Mutating an antibody Fv against a cytidyltransferase-like domain-containing protein

The surface covered by the binder lies in the N-terminal half of a cytidyltransferase-like domain-containing protein. It spans a helical stretch, neighbouring strands and their loops, and mixes hydrophobic side chains with polar and charged ones. Nothing here was measured: all structures and binding effects were computational predictions.

Target sequence: MMNPLERLNALPEEITRTFHSDFLFLIGPDNIQHFPVRHWTHEQKLQELTKRFDHSLMVTTWQEHEVIYSPELPVFALIPKNINKK

Starting Fv: VH: EVQLVESGGALVQPGRSLRLSCAASGFNFDDYDMHWVRQAPGKGLEWVSGISPDDIYTGYADSVKGRFTISRDNAKNSLYLQVNSLRAEDTALYYCVKEDLLYDDSGNPDYTLAYWGQGTLVTVSS VL: DIVMTQFPLSLPVTPGEPASISCRSSQSVSLFGIFTYLDWYLQKPGQSPQLLIYLASNRASGVPDRFSGSGSGTDFTLKISRVEAEDVGVYYCMQNFDGYTFGQGTRLEIK

Predicted structure:
């Protein structure tokens, strides 16, 4: 089953240090997509993820970032926290 | 058609205050970040301040923190900059700027400073 | 803050010839090393700045295809394949990866 923390720990630091709160990240096995969410509320982000995944979602944390996933899906979401704000 | 019209610039003495205004039209004002960017005479561009659509998030350049306050009135489609404790180095043309979200062909997003007003001139002179 | 440095500061060009303007950032402005948050603006004489290029290489609406942008990480270039008289003005690069920071400008002039 998919483990988002293991996959995040395997990413190069050059990638992970650039996570930015202007974006929501969808992390697949071979790609990362980013979507503009500047100033979205947490509820708006969750509503979008619920629509996209259409599965029961679990929540965990990686380096203070919120991670939203399903063990049944190969793609998970990262919502950056405590990142540079203008 | 996006239109941004700044006003409130004047000639003032150091230590005085002004309130700059920007009247916006041609777009849904309360959906967009708005910014002030200034340009000293004969010099380059300097970002000054920005404000989120709901005005919860504001940002300031270090050179103006504590002296300038950005605000907006979404009911009036208006952006404001209260400029206090003015110094000679604040002399500039102040632009009202609308942010836009653009995408490349692959769908990658960019928050751009897409639309600029004509500017309003603040001159600080003793 | 991310510092943006442009060169040359002044660029006299003969009409019909190419021009190249360089911009360098003090730190990377690329997400994942590939999505480059670097925009170019043109300020024509007596006018407000206008967006020319976004995401390092994408032309804004209405921008002629003689303008092209390239680069990633910390080094960026704006090229004009054949300069026309209407291209005179000051060109600014801007990073929008972390806040907004402009370069000091490159004045393009017809000689």
């Amino acid at each position: 089953m998919m483990n988002p923390l293991e996959r995040l720990n395997a990413l190069p630091e050059e990638i992970t240090r650039t996570f930015h709160s202007d974006f929501l990240f969808l992390i697949g096995p071979d790609n990362i997509q980013h979507f503009p969410v500047r100033h979205w509320t947490h509820e708006q982000k969750l509503q979008e993820l619920t629509k996209r995944f259409d599965h029961s979602l679990m929540v965990t944390t990686w380096q203070e970032h919120e991670v939203i996933y399903s063990p049944e899906l190969p793609v998970f979401a990262l919502i950056p926290k405590n990142i540079n704000k203008k | 058609e996006v239109q941004l019209v700044e006003s409130g610039g004047a000639l003032v003495q150091p230590g005085r205050s002004l309130r700059l205004s920007c009247a916006a039209s041609g777009f849904n004002f309360d959906d967009y970040d708005m910014h002030w960017v200034r340009q000293a005479p004969g010099k380059g561009l300097e970002w000054v301040s920005g404000i989120s659509p709901d005005d919860i998030y504001t940002g300031y350049a270090d050179s103006v923190k504590g002296r300038f306050t950005i605000s907006r009135d979404n009911a009036k489609n208006s952006l404001y900059l209260q400029v206090n404790s003015l110094r000679a180095e604040d002399t500039a043309l102040y632009y009202c700027v609308k942010e836009d979200l653009l995408y490349d062909d692959s769908g990658n997003p960019d928050y751009t400073l897409a639309y600029w007003g004509q500017g309003t001139l603040v001159t600080v002179s003793s | 803050d991310i510092v943006m440095t442009q060169f040359p500061l002044s660029l006299p060009v003969t009409p019909g010839e190419p021009a190249s303007i360089s911009c360098r950032s003090s730190q990377s402005v690329s997400l994942f090393g590939i999505f480059t948050y670097l925009d170019w603006y043109l300020q024509k004489p007596g006018q407000s700045p206008q967006l020319l290029i976004y995401l390092a290489s994408n032309r804004a609406s209405g921008v002629p295809d003689r303008f092209s942008g390239s680069g990633s990480g910390t080094d960026f270039t704006l090229k004009i394949s054949r300069v026309e008289a209407e291209d005179v003005g000051v060109y600014y690069c801007m990073q929008n990866f972390d806040g907004y920071t402009f370069g000091q400008g490159t004045r393009l002039e017809i000689k």

Numbering runs sequentially along each chain. Binder residues are marked HC (heavy chain) or LC (light chain), and unmarked residues belong to the target. Each design was made from, and compared with, the best one so far, called the template.

1. The binder with HC Tyr111Gln was predicted to underperform the template. The mutation replaced an aromatic ring in CDR-H3 with a flexible amide. Neither this design nor the starting Fv could be placed reliably on the target, so no contacts explained the difference.

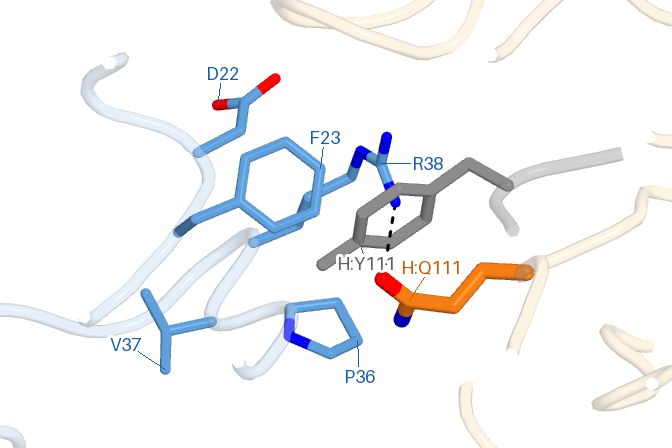
HC Tyr111Gln near target Asp22, Phe23, Pro36 and Arg38, with the old side chain gray, the new one orange and target residues blue. Each close-up shows one of several predicted models, with close polar atoms joined by dashes; a bond that most other predictions lack is treated as absent in the text.

2. For HC Gly59Arg with LC Asp98Glu/Gly99Arg, the computed verdict was an impaired binder. Long, positive side chains replaced glycines in CDR-H2 and CDR-L3, and an acid grew longer. The binding position remained uncertain, leaving the cause unknown.

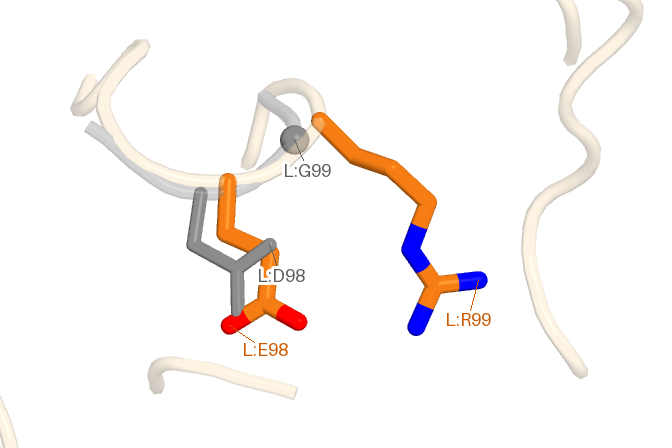
LC Asp98Glu/Gly99Arg, with the old binder laid onto the new pose and no target residue close enough to draw.

3. HC Asp110Thr with LC Leu31His/Asn96Ser greatly strengthened predicted binding, and a well-defined pose appeared. LC His31, in CDR-L1, packed against Phe19, His20 and Phe25 and hydrogen-bonded to the His20 backbone. HC Thr110 grazed Phe23, and LC Ser96 grazed His20. Histidine offers both a flat ring and polar nitrogens, which may suit an aromatic patch with exposed backbone. Removing a charge beside Phe23 may also have helped, but no mutation was tested alone. This design became the template.

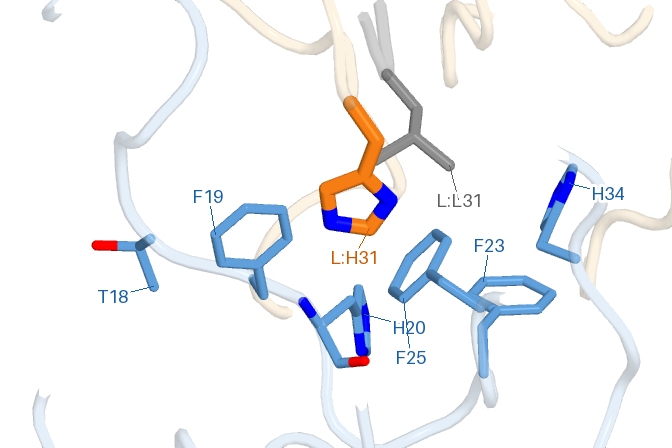
LC Leu31His among target Phe19, His20, Phe23 and Phe25.

4. Once LC Tyr37Ser was introduced, the template was by far the better predicted binder. This CDR-L1 tyrosine had packed against Phe23 and hydrogen-bonded to His34, and with serine the pose was no longer reliable. Serine keeps a hydroxyl but lacks the ring that holds it out, so reach and aromatic surface probably both mattered.

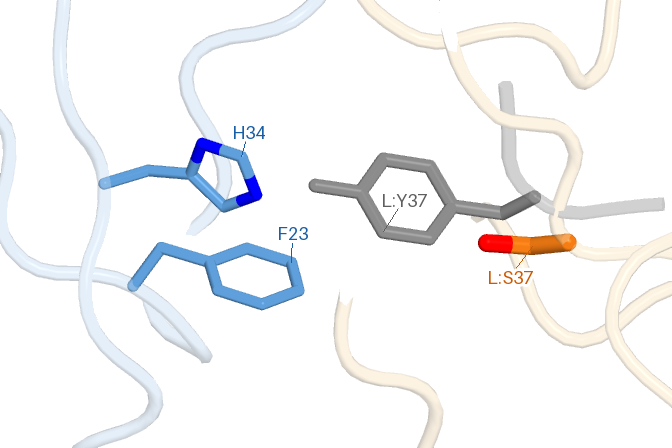
LC Tyr37Ser beside target Phe23 and His34.

5. With HC Asn108Asp and LC Tyr37Ile/Gly99Gln in place, the binder fell far below the template in predicted binding and had no settled pose. HC Asn108 had rested against His34, while LC Gly99 had only brushed Lys85. Isoleucine at LC 37 is hydrophobic but cannot hydrogen-bond to His34. That fitted design 4, although the other mutations could have contributed.

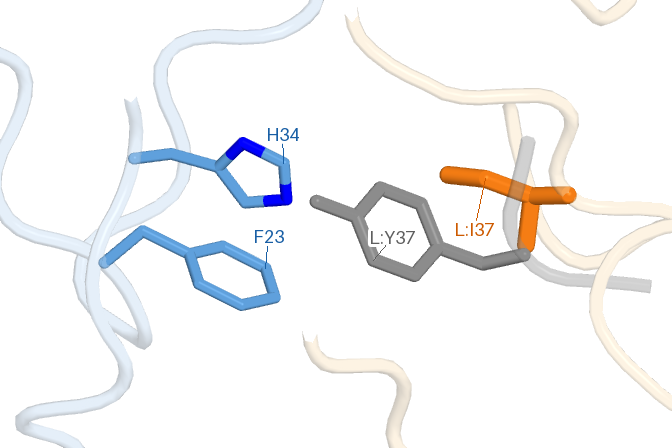
LC Tyr37Ile beside target Phe23 and His34.

6. The binder with HC Tyr111Asn and LC Ser96Gln/Gly99Glu was predicted to underperform the template badly, and its placement became uncertain. HC Tyr111 had lain against Asp22, Phe23, Pro36 and Arg38 and hydrogen-bonded to the Arg38 backbone. Asparagine is probably too small to span that site. The LC positions had made only glancing contacts, though larger side chains there might have crowded the interface.

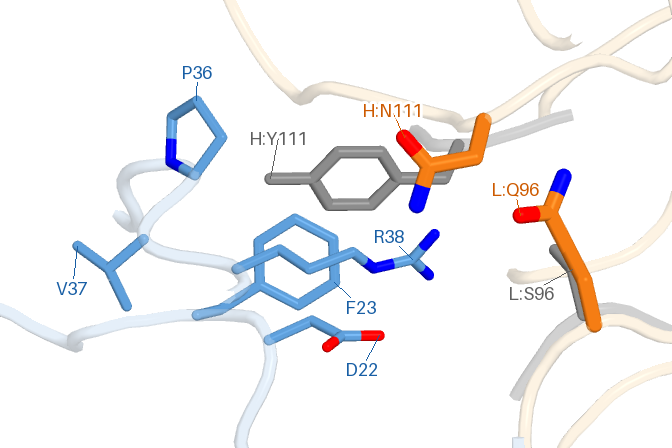
HC Tyr111Asn and LC Ser96Gln, laid onto the template's pose, near target Asp22, Phe23, Pro36 and Arg38.

7. For HC Glu99Trp, the computed verdict was a severely impaired binder. The glutamate, at the base of CDR-H3, had formed salt bridges with Arg38 and Lys86. Tryptophan removed the charge and added bulk, and either change could explain why no convincing pose remained.

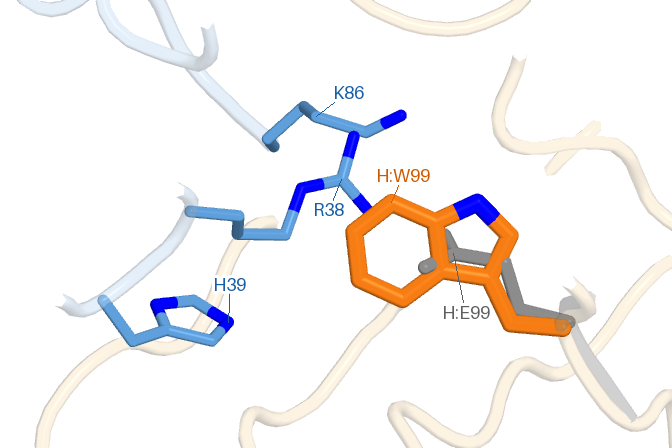
HC Glu99Trp, laid onto the template's pose, near target Arg38, His39 and Lys86.

8. HC Thr58Asn/Tyr103Arg with LC Phe97Gly weakened predicted binding, although the Fv stayed docked. The HC positions skimmed Lys86 and Pro36, respectively, both before and after. LC Phe97 in CDR-L3 had packed against Thr18 and used its backbone to hydrogen-bond to His20, whereas glycine scarcely reached His20. A looser loop was a plausible cause, but this mutation was not isolated.

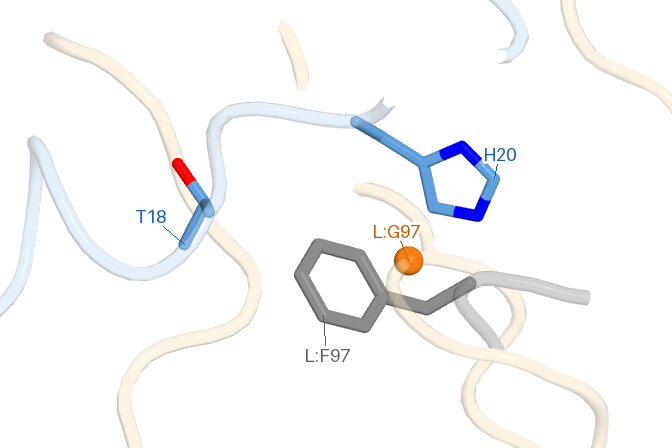
LC Phe97Gly beside target Thr18 and His20.

9. Once HC Tyr111Asp and LC Phe35Ile/Tyr37Asn were introduced, the template was much the stronger predicted binder. Both tyrosines discussed above were gone, as was LC Phe35, which had packed against Ile32 and His34. No dependable pose remained. The combined loss of aromatic surface was a likely reason, and aspartate at HC 111 may also have been repelled by Asp22.

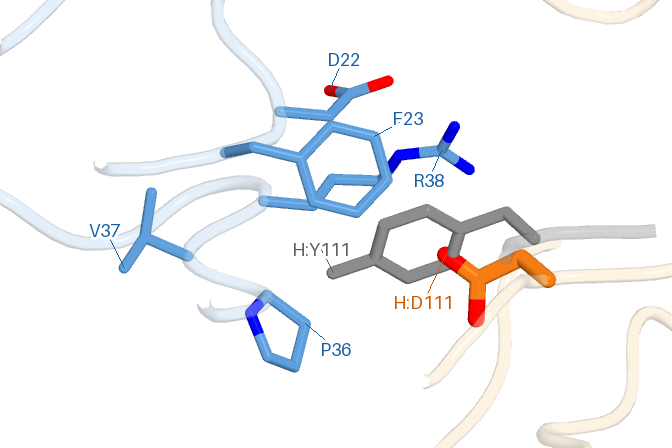
HC Tyr111Asp, laid onto the template's pose, near target Asp22, Phe23, Pro36 and Arg38.

10. With HC Asp100Pro/Leu101Ile/Pro109Gly in place, the binder outperformed the template in the prediction. Within CDR-H3, HC 100 still made no lasting target contact, and HC 101 still packed against Pro36. HC 109 traded proline's packing on Phe23, His34 and Pro36 for a hydrogen bond from its backbone to His34.

Nearby, HC Asn108 gained a hydrogen bond to the His34 backbone, and HC Tyr111 gained one to the Val37 backbone. LC Tyr37 added packing on His34, while LC Phe32 lost touch with Ile27. Glycine is flexible and has the backbone NH that proline lacks, so it may have let the loop settle against the target's strand. The mutations shared the credit and were carried forward together in the new template.

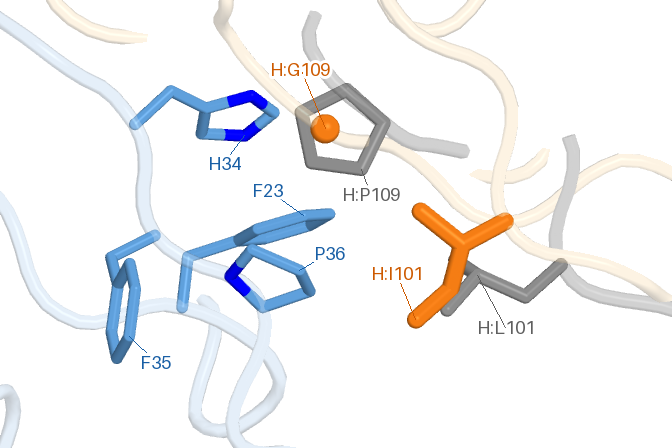
HC Leu101Ile/Pro109Gly near target Phe23, His34, Phe35 and Pro36.

11. The binder with HC Ser52Lys/Tyr57Leu/Gly59Arg was predicted to bind far less well than the template and could not be placed reliably. In CDR-H2, HC Ser52 and HC Tyr57 had packed against His39, and HC Gly59 had brushed Lys86. Adding long, positive side chains near Arg38 and Lys86 may have caused repulsion or crowding, compounded by losing the tyrosine ring.

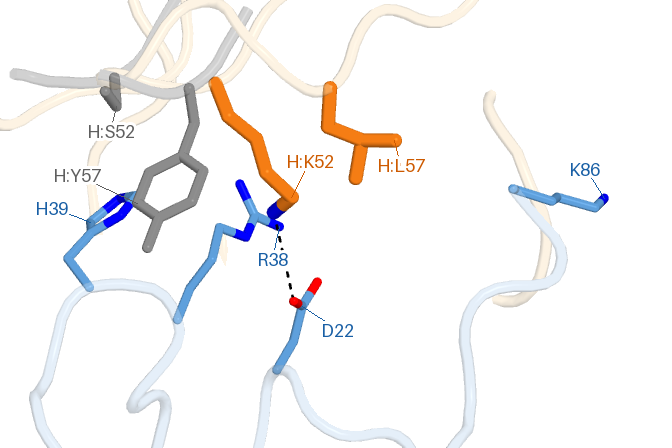
HC Ser52Lys/Tyr57Leu near target Asp22, Arg38, His39 and Lys86.

12. For HC Asp33Phe/Ile101Trp with LC Phe97Val, the computed verdict was a greatly impaired binder with no clear pose. HC Asp33 in CDR-H1 had formed a salt bridge with Arg38 and a hydrogen bond with His39, neither of which a phenylalanine side chain can supply. Tryptophan may also have been too large against Pro36, and valine shortened the side chain that had met Thr18. As in design 7, an acid facing Arg38 had been removed.

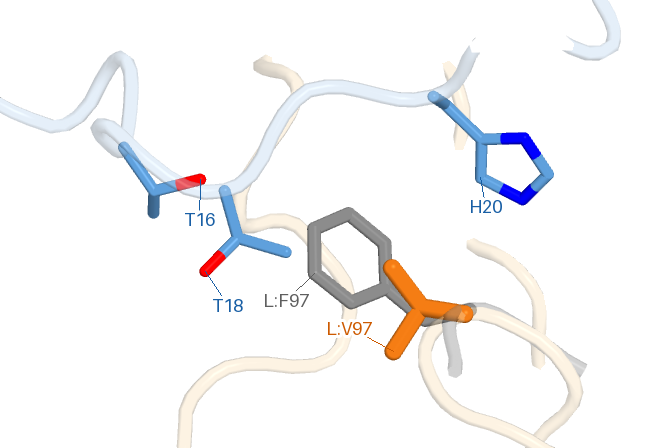
LC Phe97Val, laid onto the template's pose, near target Thr16, Thr18 and His20.

13. HC Thr110Tyr/Tyr111Phe with LC Tyr37Ser sharply weakened predicted binding and shifted the pose. HC Phe111 kept tyrosine's packing but lost the hydrogen bonds to the Val37 and Arg38 backbone, suggesting a role for the hydroxyl. HC Tyr110 only grazed Phe23, where threonine had packed, and LC Ser37 lost all steady contact. LC Phe35 picked up Phe23, but LC His31 left Phe25 and LC Phe32 left Leu11 and Phe25. LC Tyr37Ser had been very costly alone, so the price of the HC mutations remained unclear.

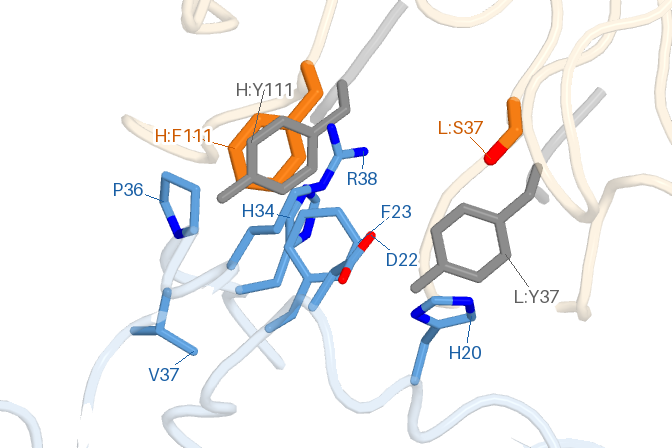
HC Tyr111Phe and LC Tyr37Ser near target His20, Phe23, His34, Val37 and Arg38.

14. Once HC Tyr57Ser/Gly109Gln and LC Phe35Ser were introduced, the template was the better predicted binder by a wide margin, and the pose became unreliable. Serines replaced the HC ring against His39 and the LC ring against Phe25, Ile32, Gln33 and His34. Glutamine might also have hindered the close backbone approach of HC 109 to His34. These effects could not be separated.

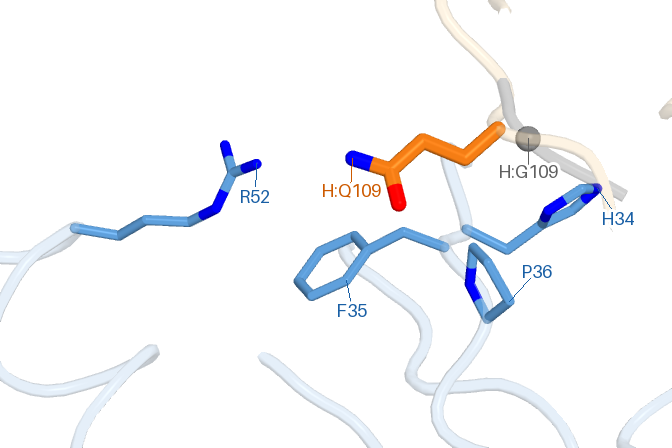
HC Gly109Gln near target His34, Phe35, Pro36 and Arg52.

15. With HC Asn108Ser in place, the binder greatly underperformed the template in the prediction and lost its defined pose. Asparagine had packed against His34 and hydrogen-bonded to its backbone. Serine is also polar, so the loss pointed to the length and bonding geometry of the amide.

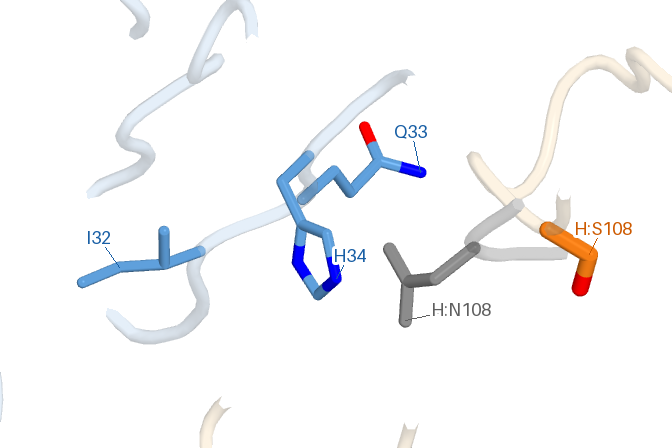
HC Asn108Ser beside target Ile32, Gln33 and His34.

16. The binder with HC Asp33Thr/Asn108Ala and LC Phe32Tyr was predicted to fall well short of the template, with no trustworthy pose. The HC mutations removed an acid facing Arg38 and the amide facing His34, and design 15 suggested that the latter could suffice. LC Phe32 had nestled among Leu11, Ile15, Phe25 and Ile32, where an added hydroxyl might be hard to accommodate.

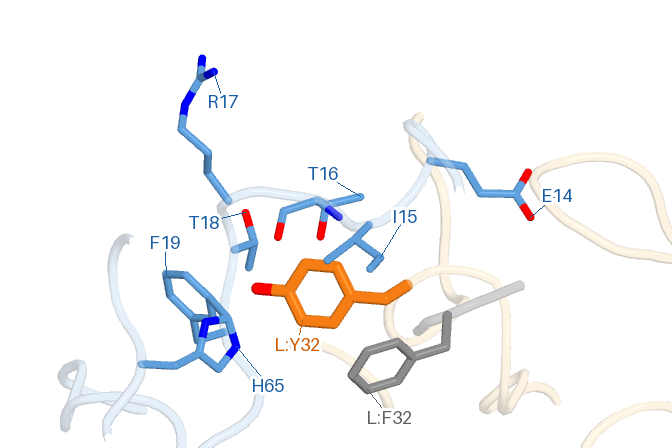
LC Phe32Tyr, laid onto the template's pose, near target Ile15, Thr18 and Phe19.

17. For LC Ala56Gly, the computed verdict was an improved binder. Neither residue at this CDR-L2 position made steady contact with the target, and the only change noted was that LC Phe97 stopped packing against Thr18. The contacts did not explain the gain, though an indirect effect on loop shape was possible. This design became the template.

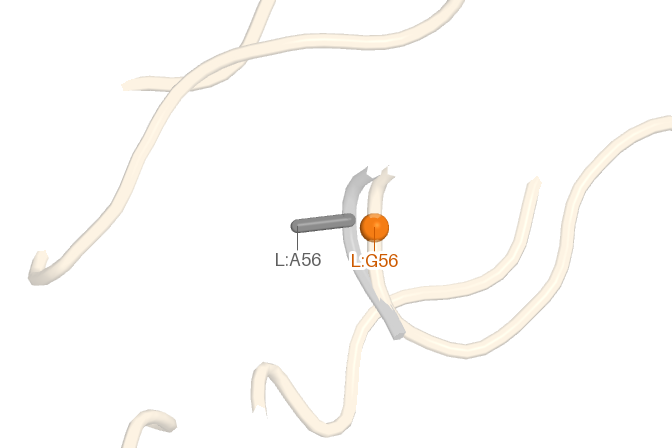
LC Ala56Gly, with no target residue close enough to draw.

18. HC Asn28Thr left predicted binding about as it was. Neither small polar side chain at this CDR-H1 position engaged the target, consistent with a site outside the interface. The template was retained.

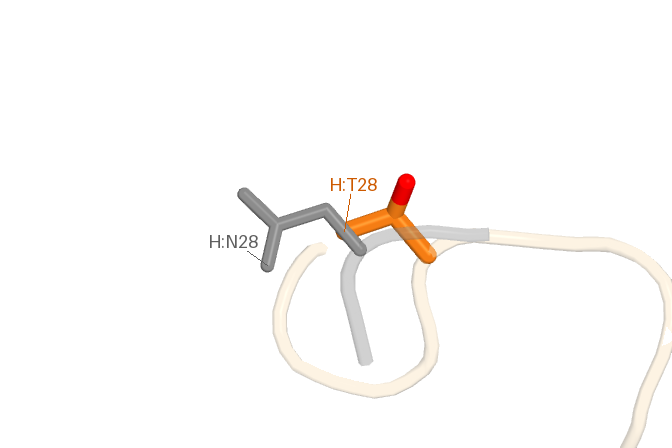
HC Asn28Thr, with no target residue close enough to draw.

Design 17 was the best overall, combining HC Asp100Pro/Leu101Ile/Pro109Gly/Asp110Thr with LC Leu31His/Ala56Gly/Asn96Ser. It was predicted to bind far better than the starting Fv, although its modelled interface carried only moderate confidence.

Final Fv: VH: EVQLVESGGALVQPGRSLRLSCAASGFNFDDYDMHWVRQAPGKGLEWVSGISPDDIYTGYADSVKGRFTISRDNAKNSLYLQVNSLRAEDTALYYCVKEPILYDDSGNGTYTLAYWGQGTLVTVSS VL: DIVMTQFPLSLPVTPGEPASISCRSSQSVSHFGIFTYLDWYLQKPGQSPQLLIYLGSNRASGVPDRFSGSGSGTDFTLKISRVEAEDVGVYYCMQSFDGYTFGQGTRLEIK

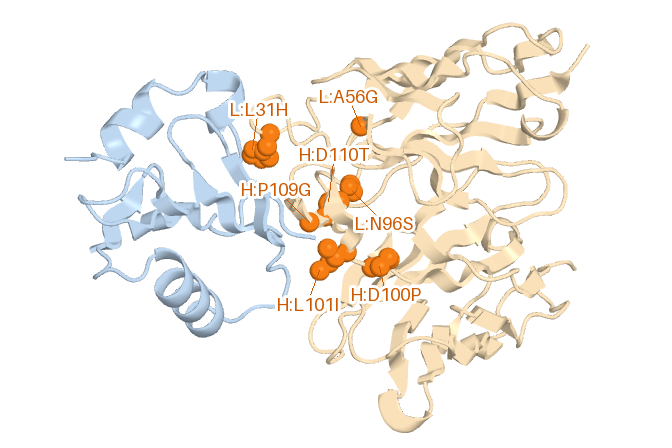
The final complex, with the target pale blue, the binder pale orange and side chains that differ from the start as orange spheres.

Against this target, the predictions favored rings over the hydrophobic face: LC Phe32 and LC Phe35 around Phe25 and Ile32, and LC His31 against Phe19 and the His20 backbone. They favored tyrosines that both packed and hydrogen-bonded, with LC Tyr37 at Phe23 and His34, and HC Tyr111 reaching from Phe23 to the Arg38 backbone. Along His34 and Pro36, the preferred CDR-H3 had an amide at HC 108, glycine at HC 109 and modest side chains at HC 101 and HC 110. Arg38 was best met by the acids HC Asp33 and HC Glu99.

Single mutations gave the firmest support for keeping LC Tyr37, HC Glu99 and HC Asn108, while most other preferences rested on combined changes. The predictions argued against shrinking the contacting aromatics, shortening the amide at His34, removing the acids facing Arg38, or adding long, positive side chains to CDR-H2.